# Antibody Fv variants against a Streptomyces ubiquitin-like domain-containing protein

Target, a ubiquitin-like domain-containing protein from Streptomyces: MSGEGDGTIQISVRSEDGHEVHFRVRSTTQMQKVMRAYCERVGSSLDAVRFLFDGERVRGYQTVGVLALVSGDTIDAMVEQVGA

Starting Fv, numbered sequentially along each chain: VH: EVQLQQSGTVLARPGASVKMSCEASGYSFTRAQIHWVKQRPGQGLEWIGAIVLVYDFISYIQKFKGKAKLTAVTSTTSVYMELSSLTNEDSAVYYCTLGRNGRYLQYWGQGTLVTVSA VL: EIVLTQSPVTLSVTPGDSVSLSCRASRDVYKDVHWFQQTSHESPRLLIKYASTLLSGIPSRFSGSGSGTDFTLSINSVETEDFGMYFCQQNMGFLPTFGGGTKLEIK

Predicted complex (target, then binder):
Amino acid sequence: MSGEGDGTIQISVRSEDGHEVHFRVRSTTQMQKVMRAYCERVGSSLDAVRFLFDGERVRGYQTVGVLALVSGDTIDAMVEQVGA
Amino acid sequence: EVQLQQSGTVLARPGASVKMSCEASGYSFTRAQIHWVKQRPGQGLEWIGAIVLVYDFISYIQKFKGKAKLTAVTSTTSVYMELSSLTNEDSAVYYCTLGRNGRYLQYWGQGTLVTVSA
Amino acid sequence: EIVLTQSPVTLSVTPGDSVSLSCRASRDVYKDVHWFQQTSHESPRLLIKYASTLLSGIPSRFSGSGSGTDFTLSINSVETEDFGMYFCQQNMGFLPTFGGGTKLEIK
Repeated sequence: MSGEGDGTIQISVRSEDGHEVHFRVRSTTQMQKVMRAYCERVGSSLDAVRFLFDGERVRGYQTVGVLALVSGDTIDAMVEQVGA
Repeated sequence: EVQLQQSGTVLARPGASVKMSCEASGYSFTRAQIHWVKQRPGQGLEWIGAIVLVYDFISYIQKFKGKAKLTAVTSTTSVYMELSSLTNEDSAVYYCTLGRNGRYLQYWGQGTLVTVSA
Repeated sequence: EIVLTQSPVTLSVTPGDSVSLSCRASRDVYKDVHWFQQTSHESPRLLIKYASTLLSGIPSRFSGSGSGTDFTLSINSVETEDFGMYFCQQNMGFLPTFGGGTKLEIK
């Protein structure tokens, strides 16, 4: 029995228009790394985008492992609702 | 609705082993993260470890490495915890709990009472 | 290991009193603090997730606040069903820990 969560999985981040960016991650990868990389790729600031998985906000300090992500899972990237 | 059903009370002798079960229903078993928590009488909650089926991953806090062994049987939607080399310090209620999306421990089993006595 | 220190250890109150329970983390846990209630002979019950979000079905007299290292659970006008143990919990990095608990008891 493996004592470590090792190996990588591929997940995607999908924009509201359906465009996907793919990431290879490990169970220990913090989501902030994914979120920042996505924003850098699409030219958005991190504050301008909210990330959802299964209807719940993904928080940067959470890891892939804590979220129980598997290969093929998709994180939805949506425009952050900004008040006045 | 999500339910966690745990096996019944165990009376055991020092030095023996016990294996208890936690059956999950109403939730995707393959995405489940089943956590185990110990509570001795009149005391707080102590995390033992967790099994994350999607990664084939098992984690224990150092204190319980070698004491607790977690396994899962996907065909029956059950997770098991075996405690070995029992002592009086192992007398406790043991809970299994399931975190929605692996984040917060929302669903709890009813607990399994283990009593170790000569 | 992230240590959660709860205070006070015991609160003795009369129904109708309002109370606040403290949970302090040994390092920044952002808002990843969750509050549980445990009454006699029952499993822990999740009241609040992510410091301040009440779960469905939890009475509105419960509220939570805080971020970083200092967190508070408040109960406005304690009811007889509220007496029991309260635990805070964090789960950063897949190594959850619990606070030692606060006992809410009838005076």

All structures and binding effects described here are computed and would need to be confirmed by experiment.

## CDR-H3 and CDR-L1

Changing heavy-chain Gly102 to Asn in CDR-H3 gives a variant predicted to bind worse than the starting design, which remains the template. Neither is reliably placed on the target, so contacts cannot explain the difference.

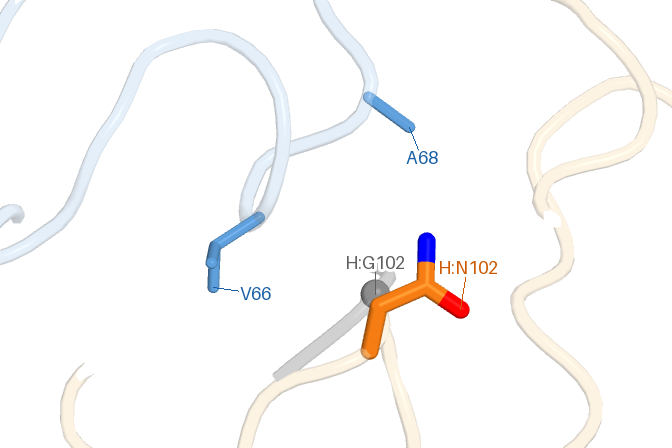
Heavy-chain Gly102 to Asn, with the old residue in gray, the new in orange, and target Val66 and Ala68 in blue. Each close-up shows one of several predicted models, with close polar atoms joined by dashes; the text counts only contacts that most of the models share.

With light-chain Lys31 to Asp in CDR-L1, the modelled interface improves greatly, and this variant becomes the template. The Fv now adopts a defined pose, in which Asp31 forms a salt bridge with target Arg59 and a hydrogen bond to target Tyr61. The charge reversal plausibly turns repulsion from the arginine into attraction.

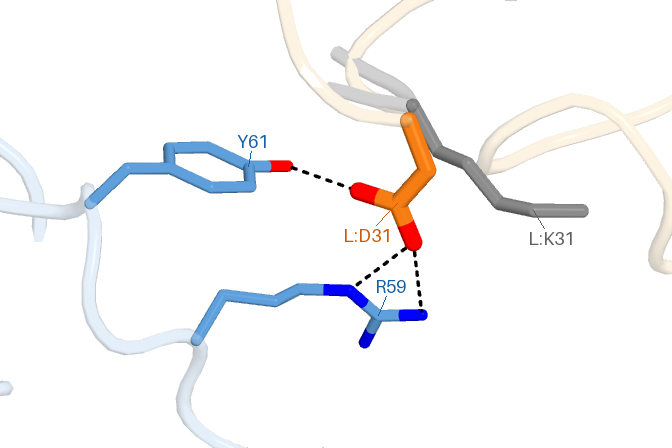
Light-chain Lys31 to Asp, with target Arg59 and Tyr61.

## The first and third loops of both chains

Together, heavy-chain Arg31 to Gln in CDR-H1 and light-chain Phe94 to Ile in CDR-L3 are computed to be unfavorable. The arginine's salt bridge with target Asp73 gives way to a marginal contact, and isoleucine does not sustain the phenylalanine's packing against target Val66. Either loss could be responsible.

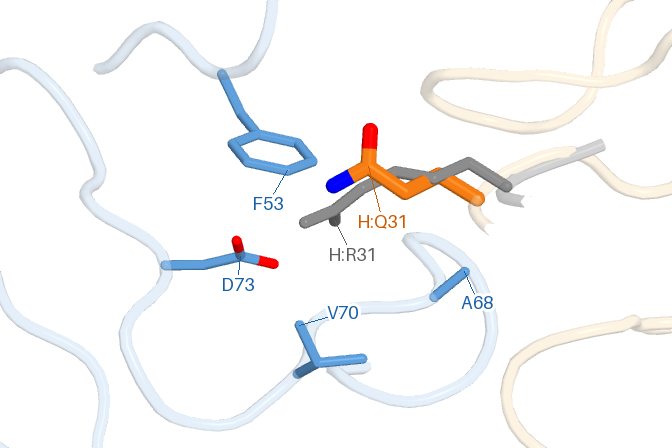
Heavy-chain Arg31 to Gln, with target Phe53, Ala68, Val70 and Asp73.

The light-chain Tyr30 to Ser variant scores below the template. Both CDR-L1 residues rest against target Tyr61, but serine offers the ring much less nonpolar surface. That probably outweighs new heavy-chain contacts, including hydrogen bonds to the backbone of target Gly65 and Ala68.

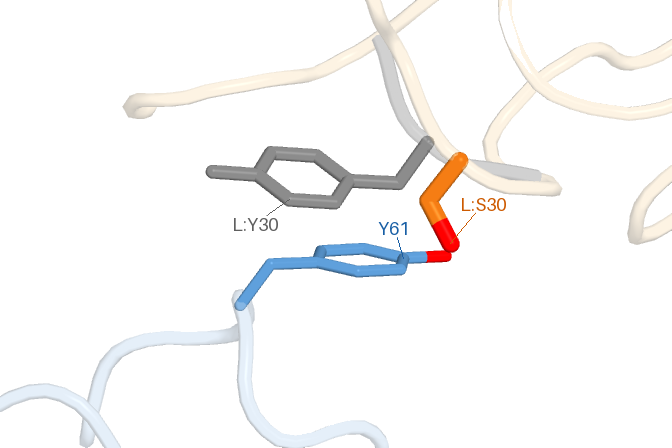
Light-chain Tyr30 to Ser, with target Tyr61.

Heavy-chain Asn101 to Ala leaves predicted binding essentially unchanged and is not adopted. The asparagine only grazes target Phe53, Asp54, Val66 and Leu67, and alanine still brushes the last three. The amide appears to contribute little in this template.

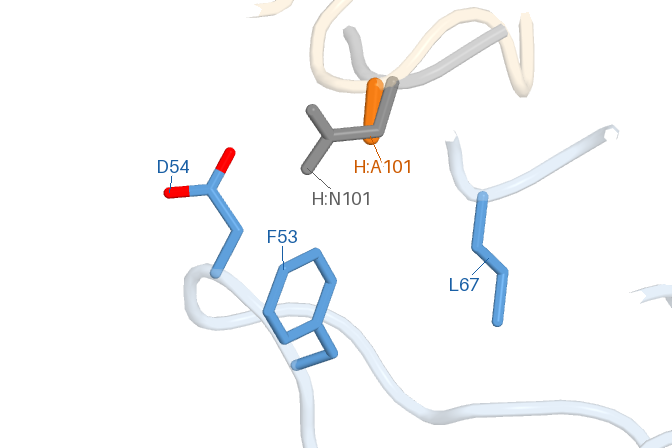
Heavy-chain Asn101 to Ala, with target Phe53, Asp54 and Leu67.

Heavy-chain Gly102 to Asn, now made alongside light-chain Asp31, is predicted to bind better and joins the template. Glycine only skims target Val66, whereas asparagine lightly touches target Glu56, Arg57, Gln62 and Leu67. Heavy-chain Arg31 also gains a hydrogen bond to the backbone of target Ala68. The contrast with the first variant suggests that this change helps only once the Fv has a settled pose.

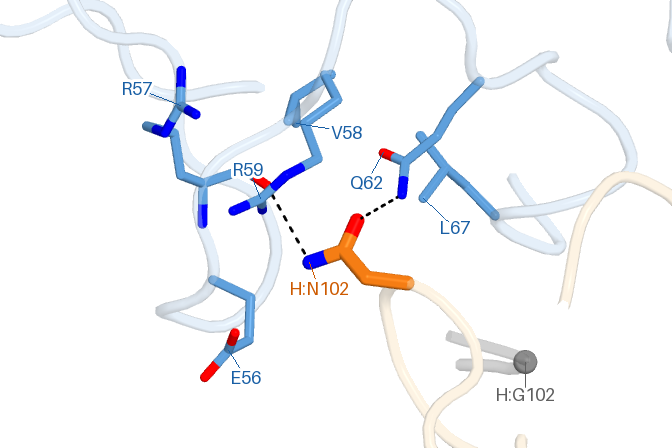
Heavy-chain Gly102 to Asn, with the old binder laid onto the new pose beside target Glu56, Arg57, Gln62 and Leu67.

## Light-chain position 32 and CDR-H3

The modelled interface deteriorates sharply on changing light-chain Asp32 to Asn. Both residues lie against target Tyr61. Elsewhere, heavy-chain Asn101 stops packing against target Asp54, and heavy-chain Arg103 gains a hydrogen bond to the backbone of target Glu56. These shifts hardly explain so large an effect, but the similar shapes of Asp and Asn suggest that the negative charge matters.

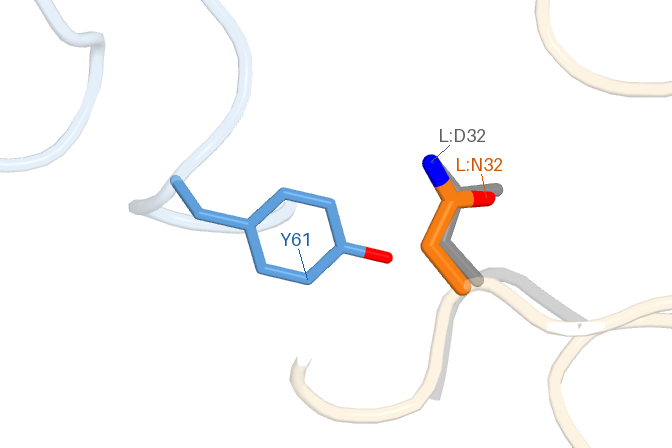
Light-chain Asp32 to Asn, with target Tyr61.

Light-chain Asp32 to Trp scores far below the template. Whereas aspartate fits against target Tyr61, the tryptophan variant has no reliable pose. The indole removes the charge and may also be too bulky for this site.

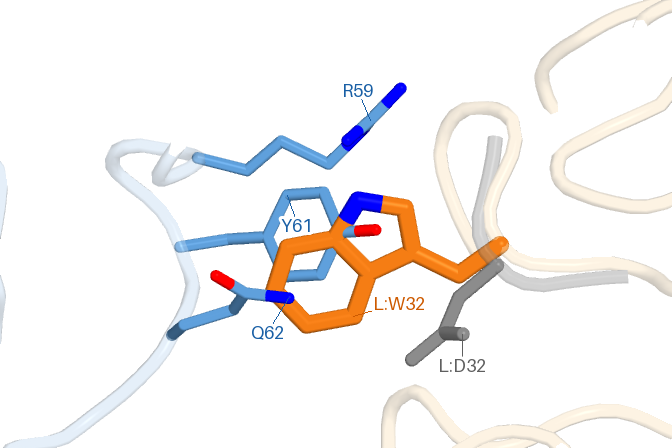
Light-chain Asp32 to Trp, laid onto the template's pose beside target Arg59, Tyr61 and Gln62.

A variant combining heavy-chain Tyr104 to Ser with light-chain Asp32 to Asn is predicted to bind far worse. The CDR-H3 tyrosine packs against and hydrogen-bonds to target Glu56, which serine scarcely reaches. Light-chain Asn32 still meets target Tyr61, but heavy-chain packing at target Asp54 and the hydrogen bond to target Ala68 are lost. Since the light-chain change is very unfavorable alone, the serine's share is unclear.

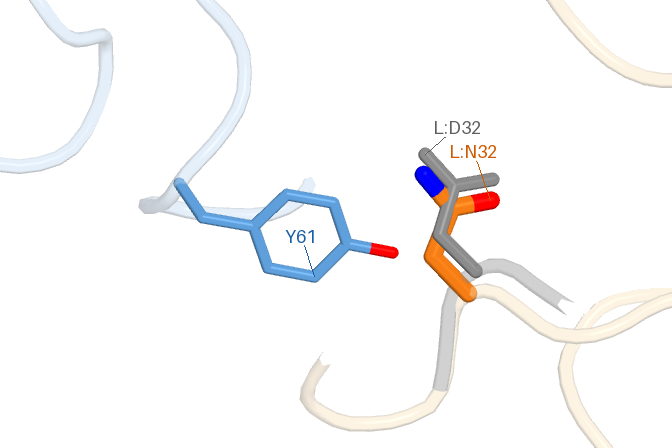
Light-chain Asp32 to Asn in the paired variant, with target Tyr61.

## CDR-H2 and light-chain position 30

Heavy-chain Tyr55 to Ala is computed to be unfavorable. This CDR-H2 tyrosine lies across target Gly65, Ala68 and Leu69 and hydrogen-bonds to the backbone of target Val64 and Leu69. Alanine, with neither ring nor hydroxyl, keeps no lasting contact.

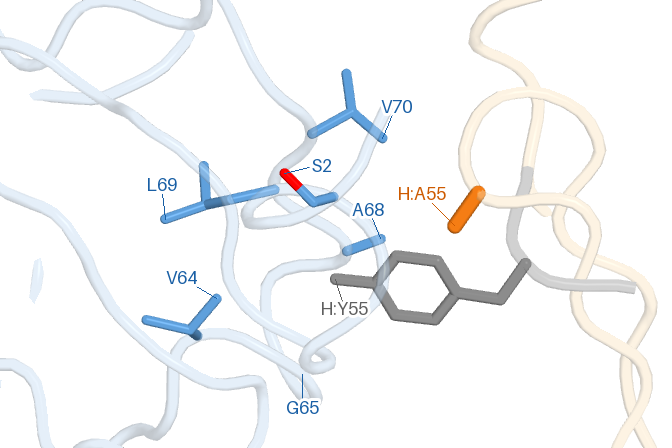
Heavy-chain Tyr55 to Ala, with target Val64, Gly65, Ala68 and Leu69.

With light-chain Tyr30 to Arg, the modelled interface deteriorates markedly. Contact with target Tyr61 persists, and heavy-chain Arg103 gains a hydrogen bond to the backbone of target Val66. However, heavy-chain Tyr55 loses its packing against target Leu69, and heavy-chain Asn101 its hydrogen bond to target Asp54. A positive charge may be poorly suited to the loop that faces target Arg59.

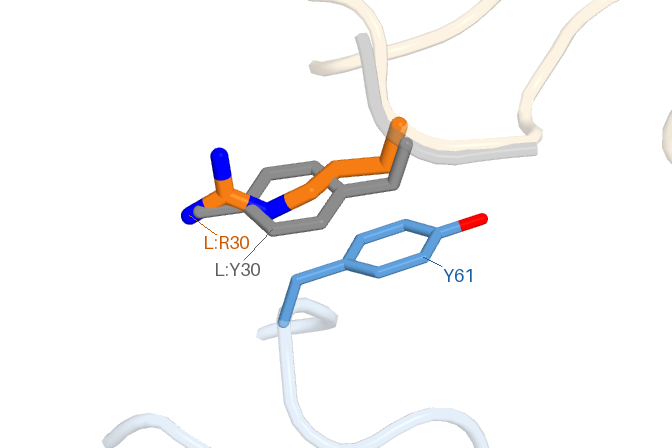
Light-chain Tyr30 to Arg, with target Tyr61.

The heavy-chain Tyr55 to Phe variant is predicted to bind worse. The ring still covers target Gly65, Ala68 and Leu69, but the tyrosine's hydrogen bonds to the target backbone disappear, as do those from heavy-chain Arg31 to target Ala68 and heavy-chain Asn101 to target Asp54. The hydroxyl may therefore help seat the neighboring loops.

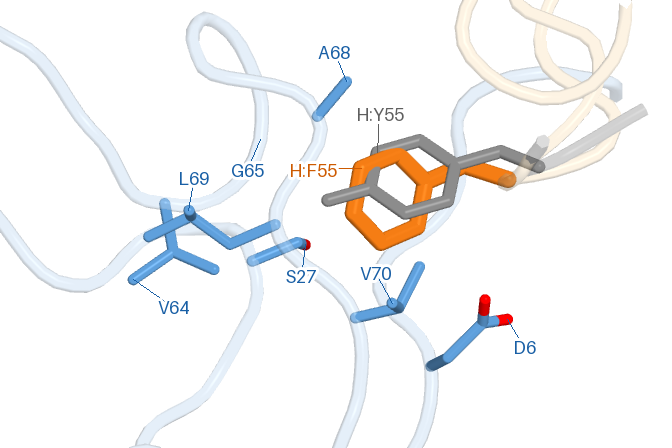
Heavy-chain Tyr55 to Phe, with target Val64, Gly65, Ala68 and Leu69.

## CDR-H3 and CDR-L2

Heavy-chain Asn101 to Gly scores below the template. With heavy-chain Asn102 present, Asn101 packs against target Phe53 and Asp54 and hydrogen-bonds to the latter, whereas glycine only brushes target Val66. Alanine was probably tolerated earlier because these contacts had not yet formed, although glycine may also loosen the loop.

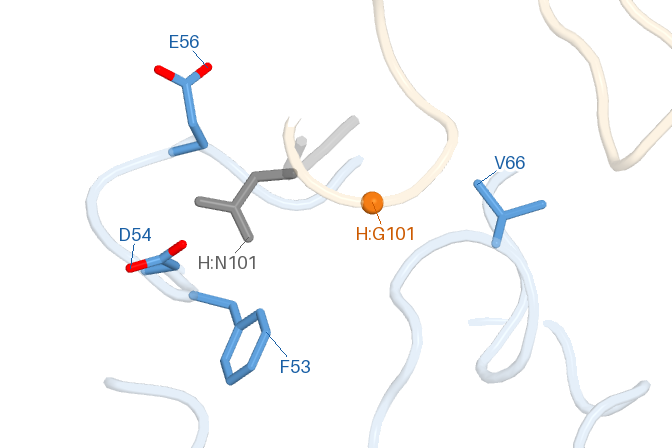
Heavy-chain Asn101 to Gly, with target Phe53, Asp54, Glu56 and Val66.

Together, heavy-chain Tyr104 to His and light-chain Thr53 to Glu are computed to be favorable, and both enter the template. Histidine keeps the packing against target Glu56 but not the hydrogen bond, and heavy-chain Asn101 loses a hydrogen bond to target Asp54. In CDR-L2, where threonine has no persistent contact, glutamate forms a salt bridge with target Arg59 despite nearing the like-charged target Glu56. The bridge may outweigh these costs, but neither change is tested alone.

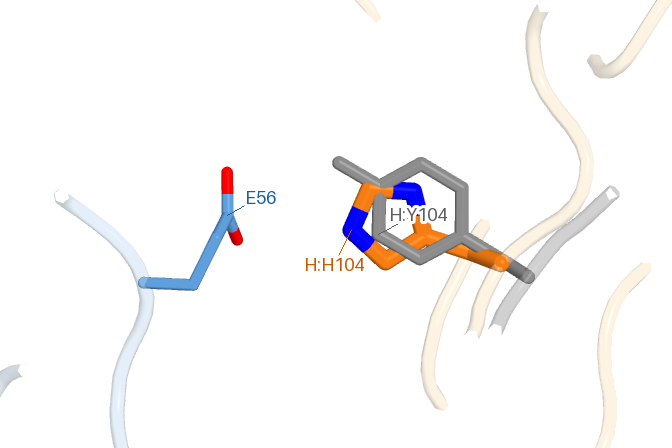
Heavy-chain Tyr104 to His, with target Glu56.

## CDR-H1, CDR-H2 and CDR-L1

Changing heavy-chain Tyr27 to Thr gives a variant predicted to bind worse. The CDR-H1 tyrosine hydrogen-bonds to target Asp54, which threonine seems too short to reach. New contacts from heavy-chain Arg103 to target Val66 and Leu67 apparently do not compensate.

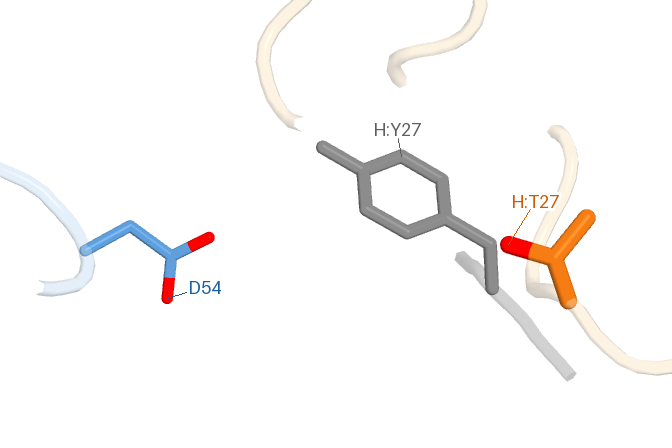
Heavy-chain Tyr27 to Thr, with target Asp54.

Heavy-chain Leu53 to Ile with light-chain Tyr30 to Ile scores about level with the template, which is retained. Neither residue at heavy-chain position 53 consistently touches the target, while light-chain Ile30 preserves packing against target Tyr61. A sizeable aliphatic group may suffice there, though added heavy-chain contacts with target Asp54, Val66 and Leu67 could mask a cost.

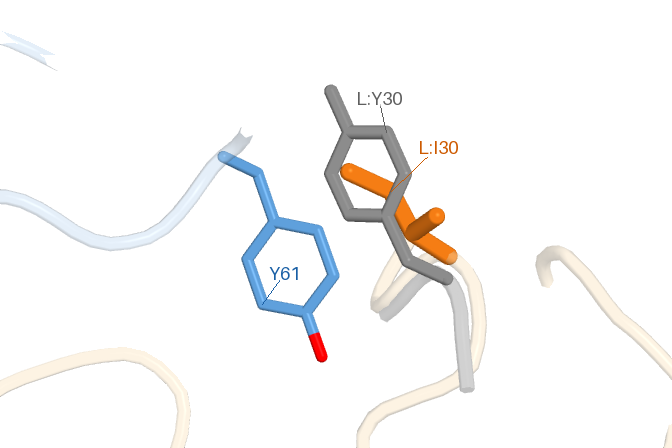
Light-chain Tyr30 to Ile, with target Tyr61.

When light-chain Tyr30 to Phe accompanies light-chain Asp31 to Asn, the modelled interface deteriorates greatly. Packing and hydrogen bonding to target Tyr61 survive, and light-chain Asp32 adds a hydrogen bond to it. Neutral Asn31, however, loses both the salt bridge and the packing with target Arg59. That is the likelier cause, although the changes are not separated.

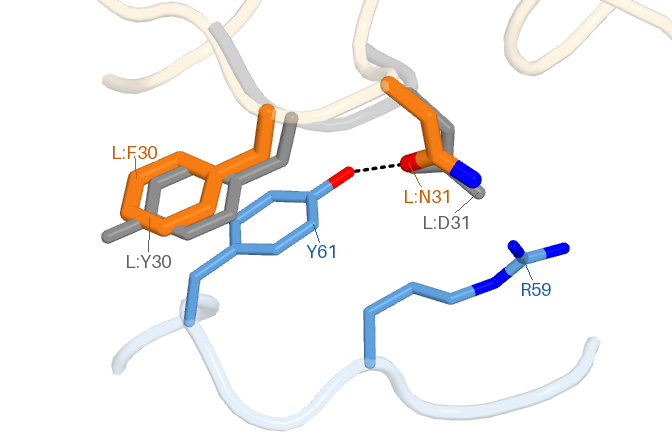
Light-chain Tyr30 to Phe and Asp31 to Asn, with target Arg59 and Tyr61.

## The whole interface

The best design carries heavy-chain Gly102 to Asn and Tyr104 to His, with light-chain Lys31 to Asp and Thr53 to Glu. It has a confidently modelled interface and is predicted to bind far better than the starting Fv.

Final sequence: VH: EVQLQQSGTVLARPGASVKMSCEASGYSFTRAQIHWVKQRPGQGLEWIGAIVLVYDFISYIQKFKGKAKLTAVTSTTSVYMELSSLTNEDSAVYYCTLGRNNRHLQYWGQGTLVTVSA VL: EIVLTQSPVTLSVTPGDSVSLSCRASRDVYDDVHWFQQTSHESPRLLIKYASELLSGIPSRFSGSGSGTDFTLSINSVETEDFGMYFCQQNMGFLPTFGGGTKLEIK

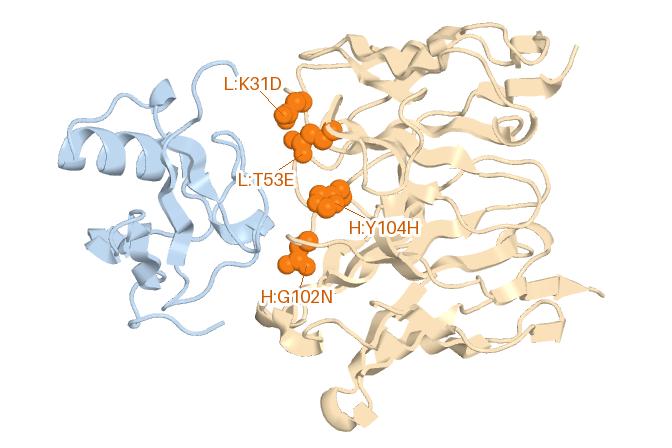
The final complex, with the target in pale blue, the binder in pale orange, and side chains that differ from the start as orange spheres.

The predictions favor an acidic light-chain surface facing target Arg59 and Tyr61. Light-chain Asp31 and Asp32 have the clearest support, while light-chain Glu53 is supported only jointly with heavy-chain His104, which rests against target Glu56. Light-chain position 30 appears to need a sizeable uncharged side chain, such as tyrosine or perhaps isoleucine.

On the heavy chain, they favor Tyr55 with both ring and hydroxyl against the target segment from Val64 to Leu69, Tyr27 and Asn101 near target Asp54, and Asn102 once light-chain Asp31 is present. Heavy-chain Arg31 at target Asp73 and light-chain Phe94 at target Val66 appear worth keeping, though they are tested only together.

The predictions disfavor positive charge at light-chain positions 30 and 31, neutral replacements for the CDR-L1 aspartates, and small residues in place of the contacting tyrosines.